# A nanobody against a DUF1330 protein

A tryptophan, sitting beside a proline in a loop flanked by helices, marks this site on the DUF1330 domain-containing protein of Noviherbaspirillum pedocola. The binder is a 117-residue nanobody. Nothing here is measured: both structures and outcomes are computed predictions.

Target sequence: MPNAYVVGKISVKDERKWVEYRNQVPATIAPWGGEVVFRGKKASDFAKENPYTDIVVIRFPSIEAAKAWEASPAYQSIIPLRQEAAEVMLTAYQA

Starting nanobody: QVQLQESGGGLVQAGGSLRLSCAASGSIGSIGAMGWYRQAPGKQRELVAVIDGGVTYYADSVKGRFTISRDNAKNTVYLQMDSLRPEDTAVYYCNAVLAEDLHVVYWGQGTQVTVSS

Predicted starting complex, target first:
């Protein structure tokens, strides 16, 4: 079964709320087999402008696990905080 | 502090059934996600099943044979394992996350399931 990767592109609006949100994400993904495999800050745009300054990549054991995580009550409960904290584009990709 | 205690493991013949239980106790408030992982000798721990509210997930290797359920009043998650195969032999671990404190994942100590041919 191929892994899935959820990519978050992030532009922080409120740093304190962003830290509060980010510190809770690992506990929401772990039950579903999720693991953060990359975090980074944008250094440069090589082609076309990317308006987001930060990226996170979360690996899941399948696209079905990633979808279940996103729908889970635990993750859903912190979405209001995420929305106050940052503008986030969140996309699942299948390897 | 939360403690998770698995029970229901044992030795069973291929084609048989077992039901695992995992009870949460301590300062638990509301439990969010609960799930089952397993680890066979020499292998990495793998996700088996998860439940959070009305959302469930099963690994492909167990779909149609295993069923996760929970009793919220008892803070207990169950794994009904039917049509067992020797490949299901592993230590089974439960885990849980508290709905009010999404900073810690709690794990049980595990229960052995052995499926003989």
């Amino acid at each position: 079964m191929p892994n899935a990767y959820v990519v978050g592109k992030i532009s922080v609006k409120d740093e304190r709320k962003w830290v509060e949100y980010r510190n809770q994400v690992p506990a929401t993904i772990a039950p579903w087999g999720g693991e953060v495999v990359f975090r980074g800050k944008k250094a440069s745009d090589f082609a076309k402008e990317n308006p987001y300054t930060d990226i996170v990549v979360i690996r899941f054991p399948s696209i079905e696990a990633a979808k279940a995580w996103e729908a889970s009550p635990a993750y859903q409960s912190i979405i209001p905080l995420r929305q106050e904290a940052a503008e986030v584009m969140l996309t699942a990709y299948q390897a | 502090q939360v403690q998770l205690q698995e029970s229901g493991g044992g030795l069973v013949q291929a084609g048989g059934s077992l039901r695992l239980s995992c009870a949460a106790s301590g300062s638990i408030g509301s439990i969010g996600a609960m799930g089952w992982y397993r680890q066979a000798p020499g292998k990495q721990r793998e996700l088996v099943a998860v439940i959070d509210g009305g959302v469930t997930y099963y690994a492909d290797s167990v779909k149609g044979r295993f069923t996760i359920s929970r009793d919220n009043a008892k803070n207990t998650v169950y794994l009904q394992m039917d049509s067992l195969r020797p490949e299901d032999t592993a230590v089974y671990y439960c885990n849980a996350v508290l709905a009010e404190d999404l900073h810690v994942v709690y794990w049980g100590q595990g229960t052995q399931v052995t499926v003989s041919s």

Numbering runs sequentially along each chain and follows no antibody scheme. At the start, the binder's CDR2 gathers around target Trp32, all three CDRs meet target Pro31, and CDR3 extends to target Asn23 and Gln24.

## Around the target's proline and tryptophan

Valine in place of Tyr57, in the binder's CDR2, is predicted to strongly disfavor binding. The tyrosine lies against target Trp32, Glu64 and Ala65 and hydrogen-bonds to Ser62, whereas the mutant cannot be placed reliably. Valine may be too short to cover this patch.

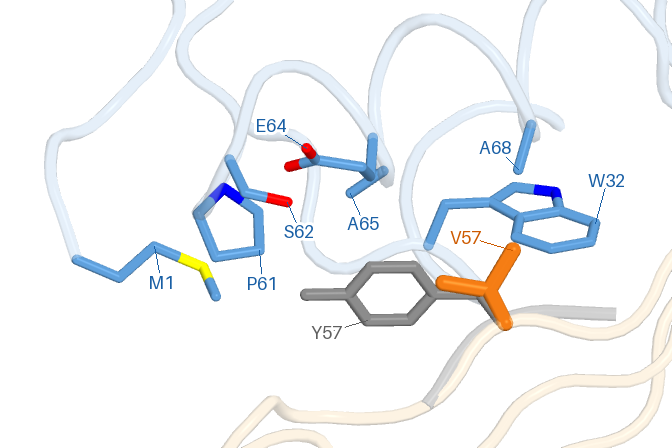
Valine (orange) in place of Tyr57 (gray), laid onto the earlier pose, with target residues including Trp32, Ser62 and Glu64 in blue. Here and below, any dashes link polar atoms that lie close in one sampled model; a bond that most other predictions lack is treated as absent in the text.

With isoleucine in place of Val50, predicted affinity declines sharply. This CDR2 valine touches both target Pro31 and Trp32, and the mutant has no dependable pose, suggesting little room for an extra carbon.

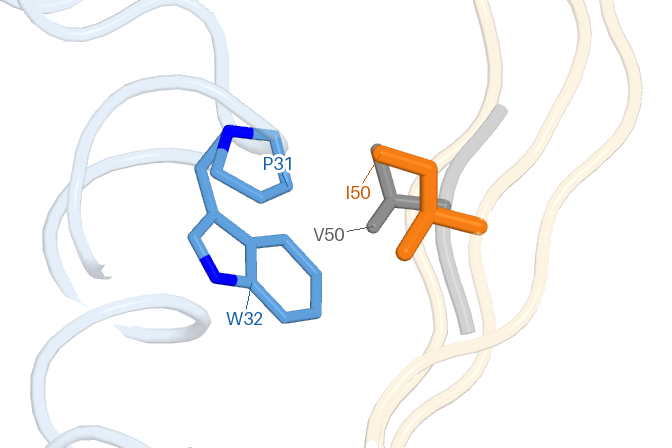
Isoleucine in place of Val50, beside target Pro31 and Trp32.

With serine in place of Gly29 and leucine in place of Asn95, the modelled interface binds better. Position 29, in CDR1, makes no lasting target contact either way. In CDR3, Asn95 only grazes target Pro31, while leucine rests against it, plausibly a better match for the nonpolar ring. Both swaps are carried forward, though this mutant cannot separate their effects.

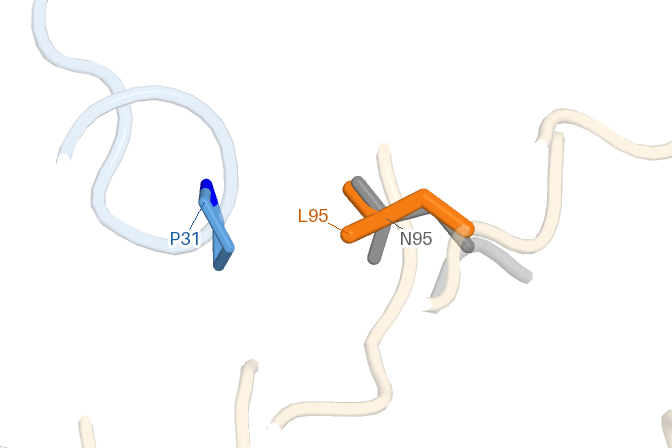
Leucine in place of Asn95, beside target Pro31.

The model estimates that arginine in place of Tyr57 greatly diminishes binding. No convincing complex emerges. Arginine has length, but its charged tip may suit target Trp32 and Ala65 poorly, even with Glu64 nearby.

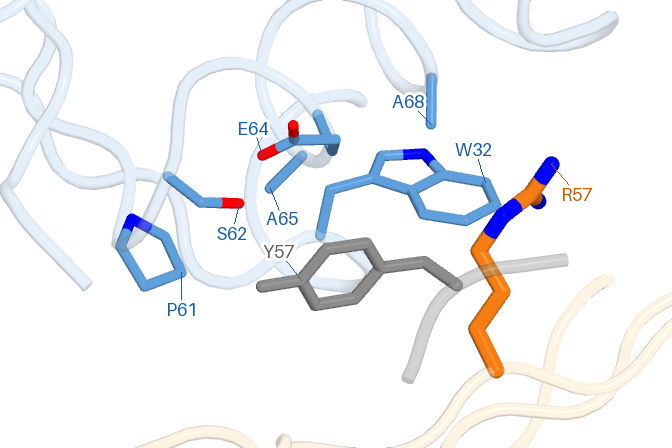
Arginine in place of Tyr57, near target Trp32, Glu64 and Ala65.

Taken on its own, asparagine in place of Asp52 appears to strongly disfavor predicted binding. The CDR2 aspartate sits against target Trp32 and Pro73, and the mutant's placement is uncertain. The side chains are similar in size, so these contacts do not explain the loss.

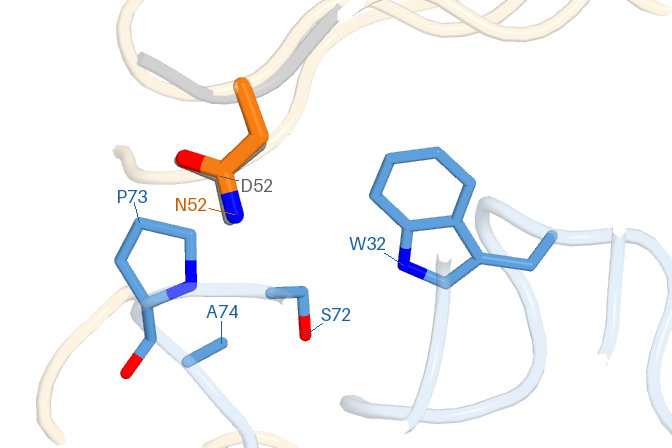
Asparagine in place of Asp52, laid onto the earlier pose, near target Trp32, Ser72, Pro73 and Ala74.

Carrying leucine in place of Ala33, the binder is expected to be far weaker than the best design so far. The CDR1 alanine's methyl group meets target Pro31. Leucine yields no reliable pose, probably because it crowds the proline.

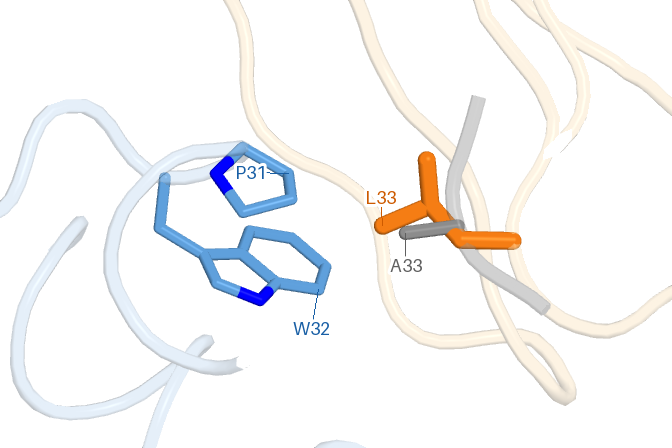
Leucine in place of Ala33, beside target Pro31 and Trp32.

## The flanking helices

Glutamate in place of His103, in CDR3, has a neutral influence on computed binding. Either side chain lies against target Asn23 and Gln24, so this polar edge seems not to require the ring. Histidine stays.

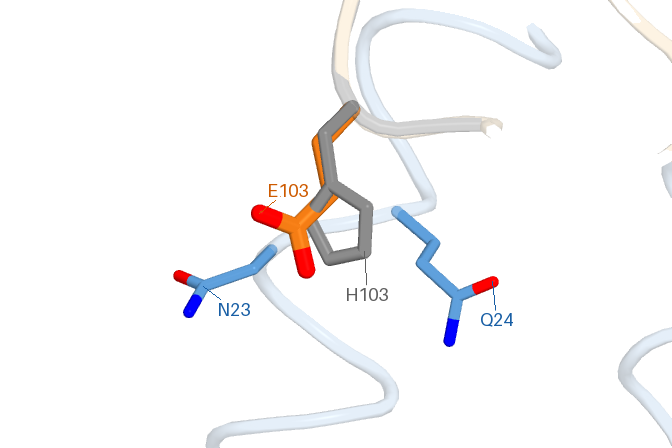
Glutamate in place of His103, beside target Asn23 and Gln24.

For the mutant with glutamine in place of Tyr57 and glycine in place of Leu102, predicted affinity falls steeply. The swaps remove an aromatic ring from target Trp32 and a CDR3 side chain from target Gln24, leaving no trustworthy pose. Either or both could be responsible.

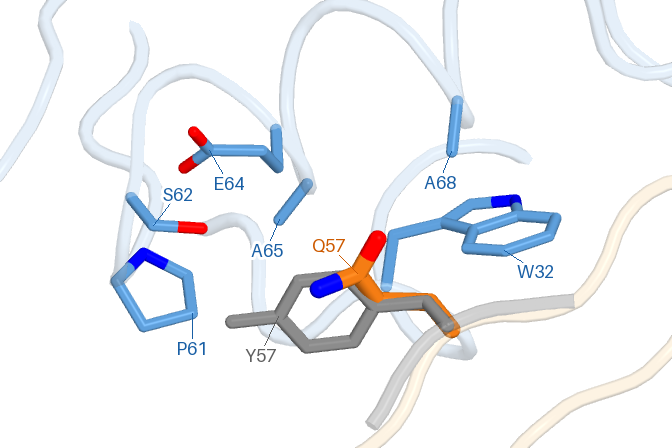
Glutamine in place of Tyr57, near target Trp32, Ser62 and Glu64.

With arginine in place of Thr56 and methionine in place of Leu102, the modelled interface binds worse. The CDR2 threonine brushes target Trp32, while arginine finds no steady partner. Methionine only skims target Gln24 and Ala27, where leucine sits firmly on Gln24. Looser packing may contribute, but neither swap is isolated.

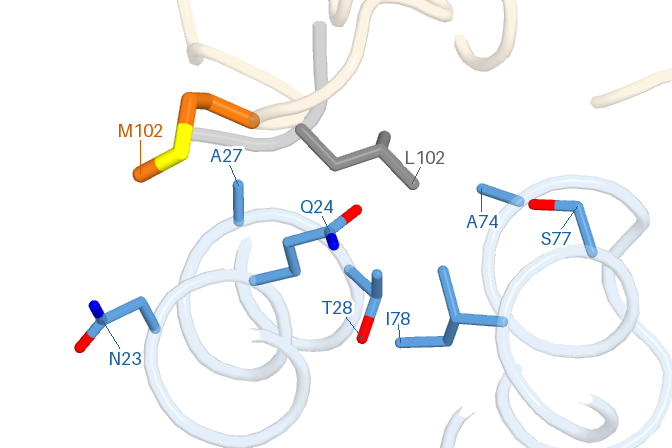
Methionine in place of Leu102, near target Gln24, Ala27 and Thr28.

By the model's estimate, glutamate in place of Leu102 greatly diminishes binding. It makes only glancing contact with target Gln24 and Ala27, and binder His103 also loses Gln24. A carboxylate is probably a poor substitute for nonpolar bulk against this helix.

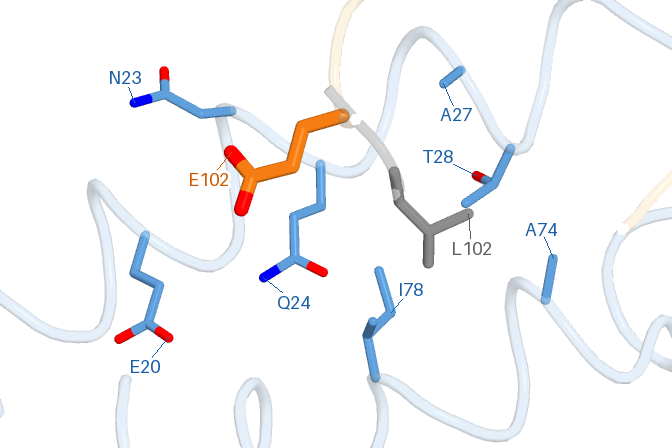
Glutamate in place of Leu102, near target Asn23, Gln24 and Ala27.

## Target Pro31 and the helix leading to it

By itself, histidine in place of Val50 appears in the model to disfavor binding heavily. Valine's fit against target Pro31 and Trp32 gives way to an uncertain pose. As with isoleucine, size is a likely cause, here with polarity added.

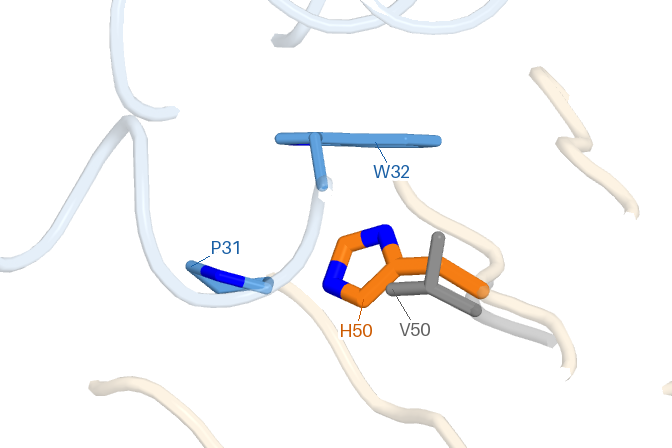
Histidine in place of Val50, beside target Pro31 and Trp32.

Carrying isoleucine in place of Leu102, the binder is predicted to be weaker than the best design so far. Isoleucine still meets target Gln24, but binder His103 leaves target Asn23 and Gln24 for Ala74. Binder Val55 loses target Ala68, and binder Tyr57 gains target Pro61. Branching nearer the backbone may shift how the nanobody sits.

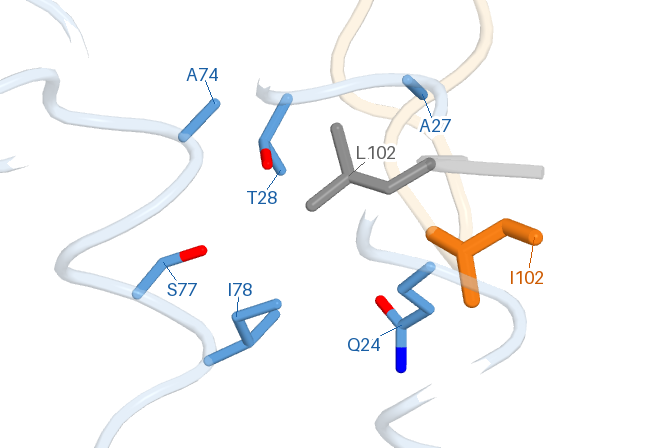
Isoleucine in place of Leu102, near target Gln24, Ala27 and Ala74.

Phenylalanine in place of Leu95 disfavors modelled binding. The ring still touches target Pro31, but binder Val97 loses that proline, and framework Tyr37 of the binder loses its hydrogen bond to the backbone of target Gly33. The extra bulk may push the target loop away from these neighbors.

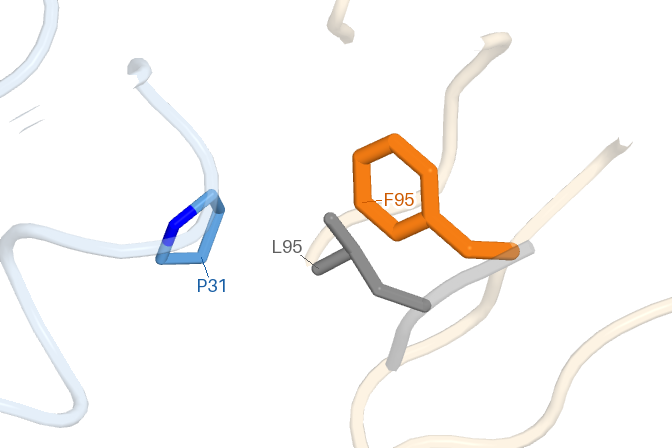
Phenylalanine in place of Leu95, beside target Pro31.

With asparagine back in place of Leu95, computed affinity declines. Contact with target Pro31 becomes marginal again, although binder Tyr37 regains a hydrogen bond to that residue's backbone. Because binder Ser29 remains, this reversal isolates a benefit from leucine, whose packing seems worth more than the recovered bond.

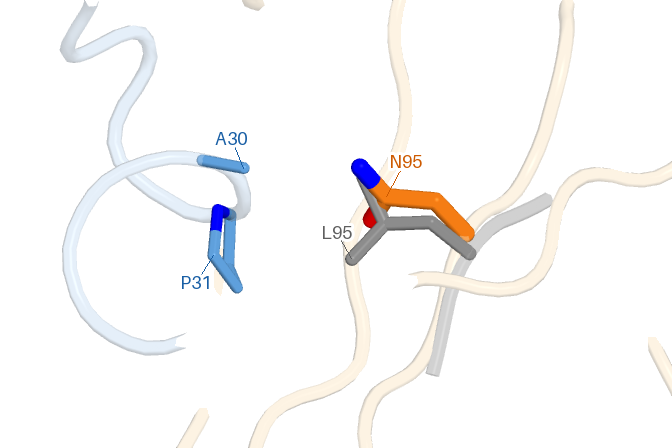
Asparagine in place of Leu95, beside target Ala30 and Pro31.

With tyrosine in place of Ala33, the interface is predicted to bind far worse. Alanine fits against target Pro31, while the mutant has no credible placement. Together with leucine, this points to a space too tight for large side chains.

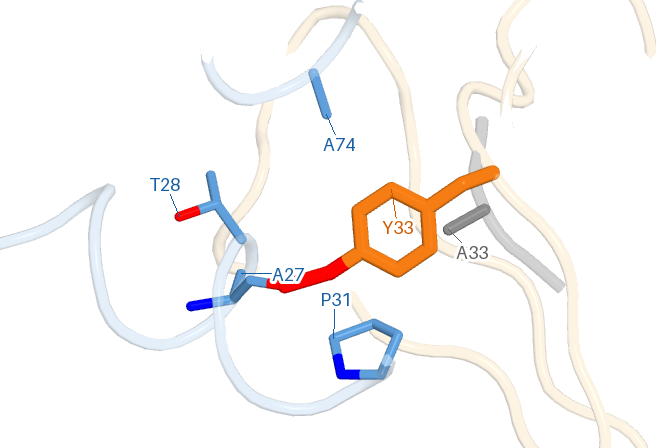
Tyrosine in place of Ala33, near target Ala27, Thr28 and Pro31.

The model estimates that isoleucine in place of Val97 boosts binding. In the best design so far this CDR3 valine touches only target Pro31, whereas isoleucine reaches Ala27 too, plausibly filling a small nonpolar gap. Elsewhere, target Glu64 gains a salt bridge with binder Lys63 but comes near the like-charged binder Asp60. The swap is carried forward.

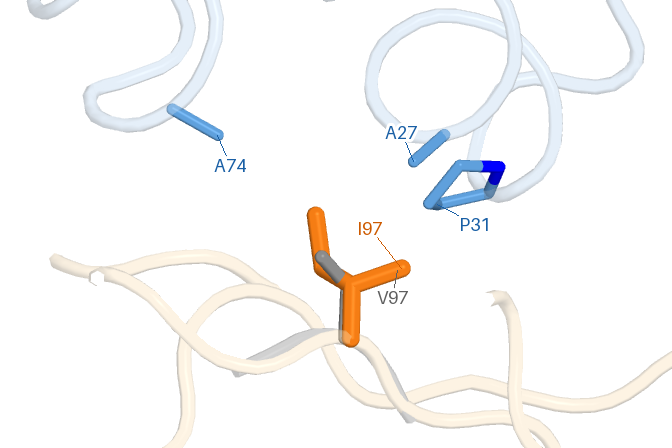
Isoleucine in place of Val97, near target Ala27, Pro31 and Ala74.

## CDR2 against target Trp32

Taken alone, isoleucine in place of Val55 appears neutral for predicted binding. It keeps target Trp32 and Ala71 but loses Ala68, and binder Asp52 loses its hydrogen bond to the backbone of target Ala74. The contacts do not show what offsets these losses. Valine stays.

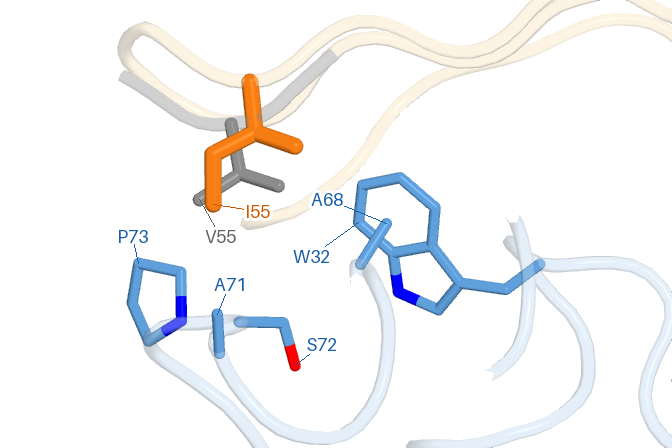
Isoleucine in place of Val55, near target Trp32, Ala68 and Ala71.

Carrying leucine in place of Tyr57, the binder is expected to be stronger than the best design so far. Leucine keeps the packing against target Trp32, Glu64 and Ala65 without the hydrogen bond to Ser62. Nonpolar surface with enough reach therefore seems to be what matters, which fits the valine, arginine and glutamine mutants.

Shifts elsewhere may contribute. Binder Tyr37 now lies against target Pro31 and bonds to its backbone, and binder Asp52 meets target Ser72. Binder Leu47 loses target Gly33, and target Glu64 loses both the salt bridge and the like-charge approach. The swap is kept.

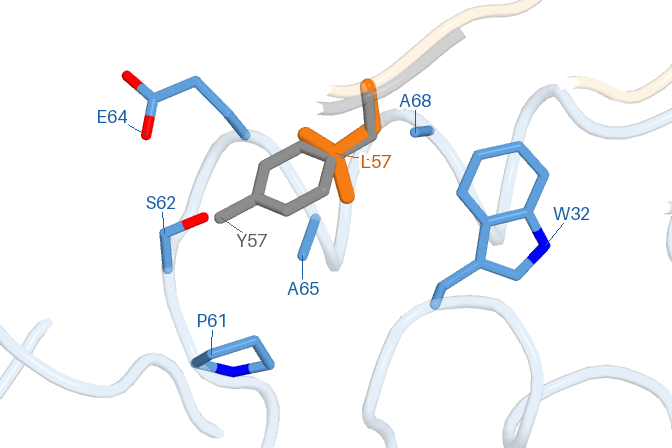
Leucine in place of Tyr57, near target Trp32, Glu64 and Ala65.

## The whole interface

The best design overall carries Ser29, Leu57, Leu95 and Ile97. It is predicted to bind far better than the start, and its interface is modelled with confidence.

Final nanobody: QVQLQESGGGLVQAGGSLRLSCAASGSISSIGAMGWYRQAPGKQRELVAVIDGGVTLYADSVKGRFTISRDNAKNTVYLQMDSLRPEDTAVYYCLAILAEDLHVVYWGQGTQVTVSS

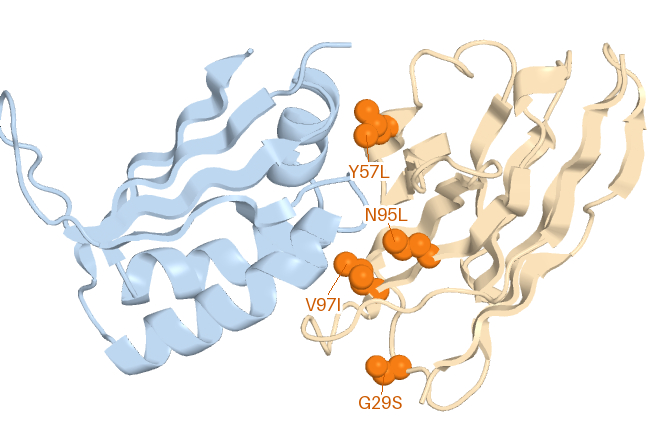
The final complex, with the target pale blue, the binder pale orange and the side chains that differ from the start as orange spheres.

The predictions favor a closely fitted, mostly nonpolar surface around target Pro31 and Trp32. On the binder, that means a small alanine at 33, valine at 50, leucine at 95 and isoleucine at 97 around the proline, with Tyr37 hydrogen-bonding to the target backbone. Beside the tryptophan, where binder Leu47 also sits, they favor leucine at 57, aspartate at 52 and either valine or isoleucine at 55. Against target Gln24, they prefer leucine at binder position 102, while 103 accepts histidine or glutamate.

The binder swaps they discourage are added bulk at 33 or 50, asparagine at 52, a short or strongly polar side chain at 57, phenylalanine or asparagine at 95, and glutamate or isoleucine at 102.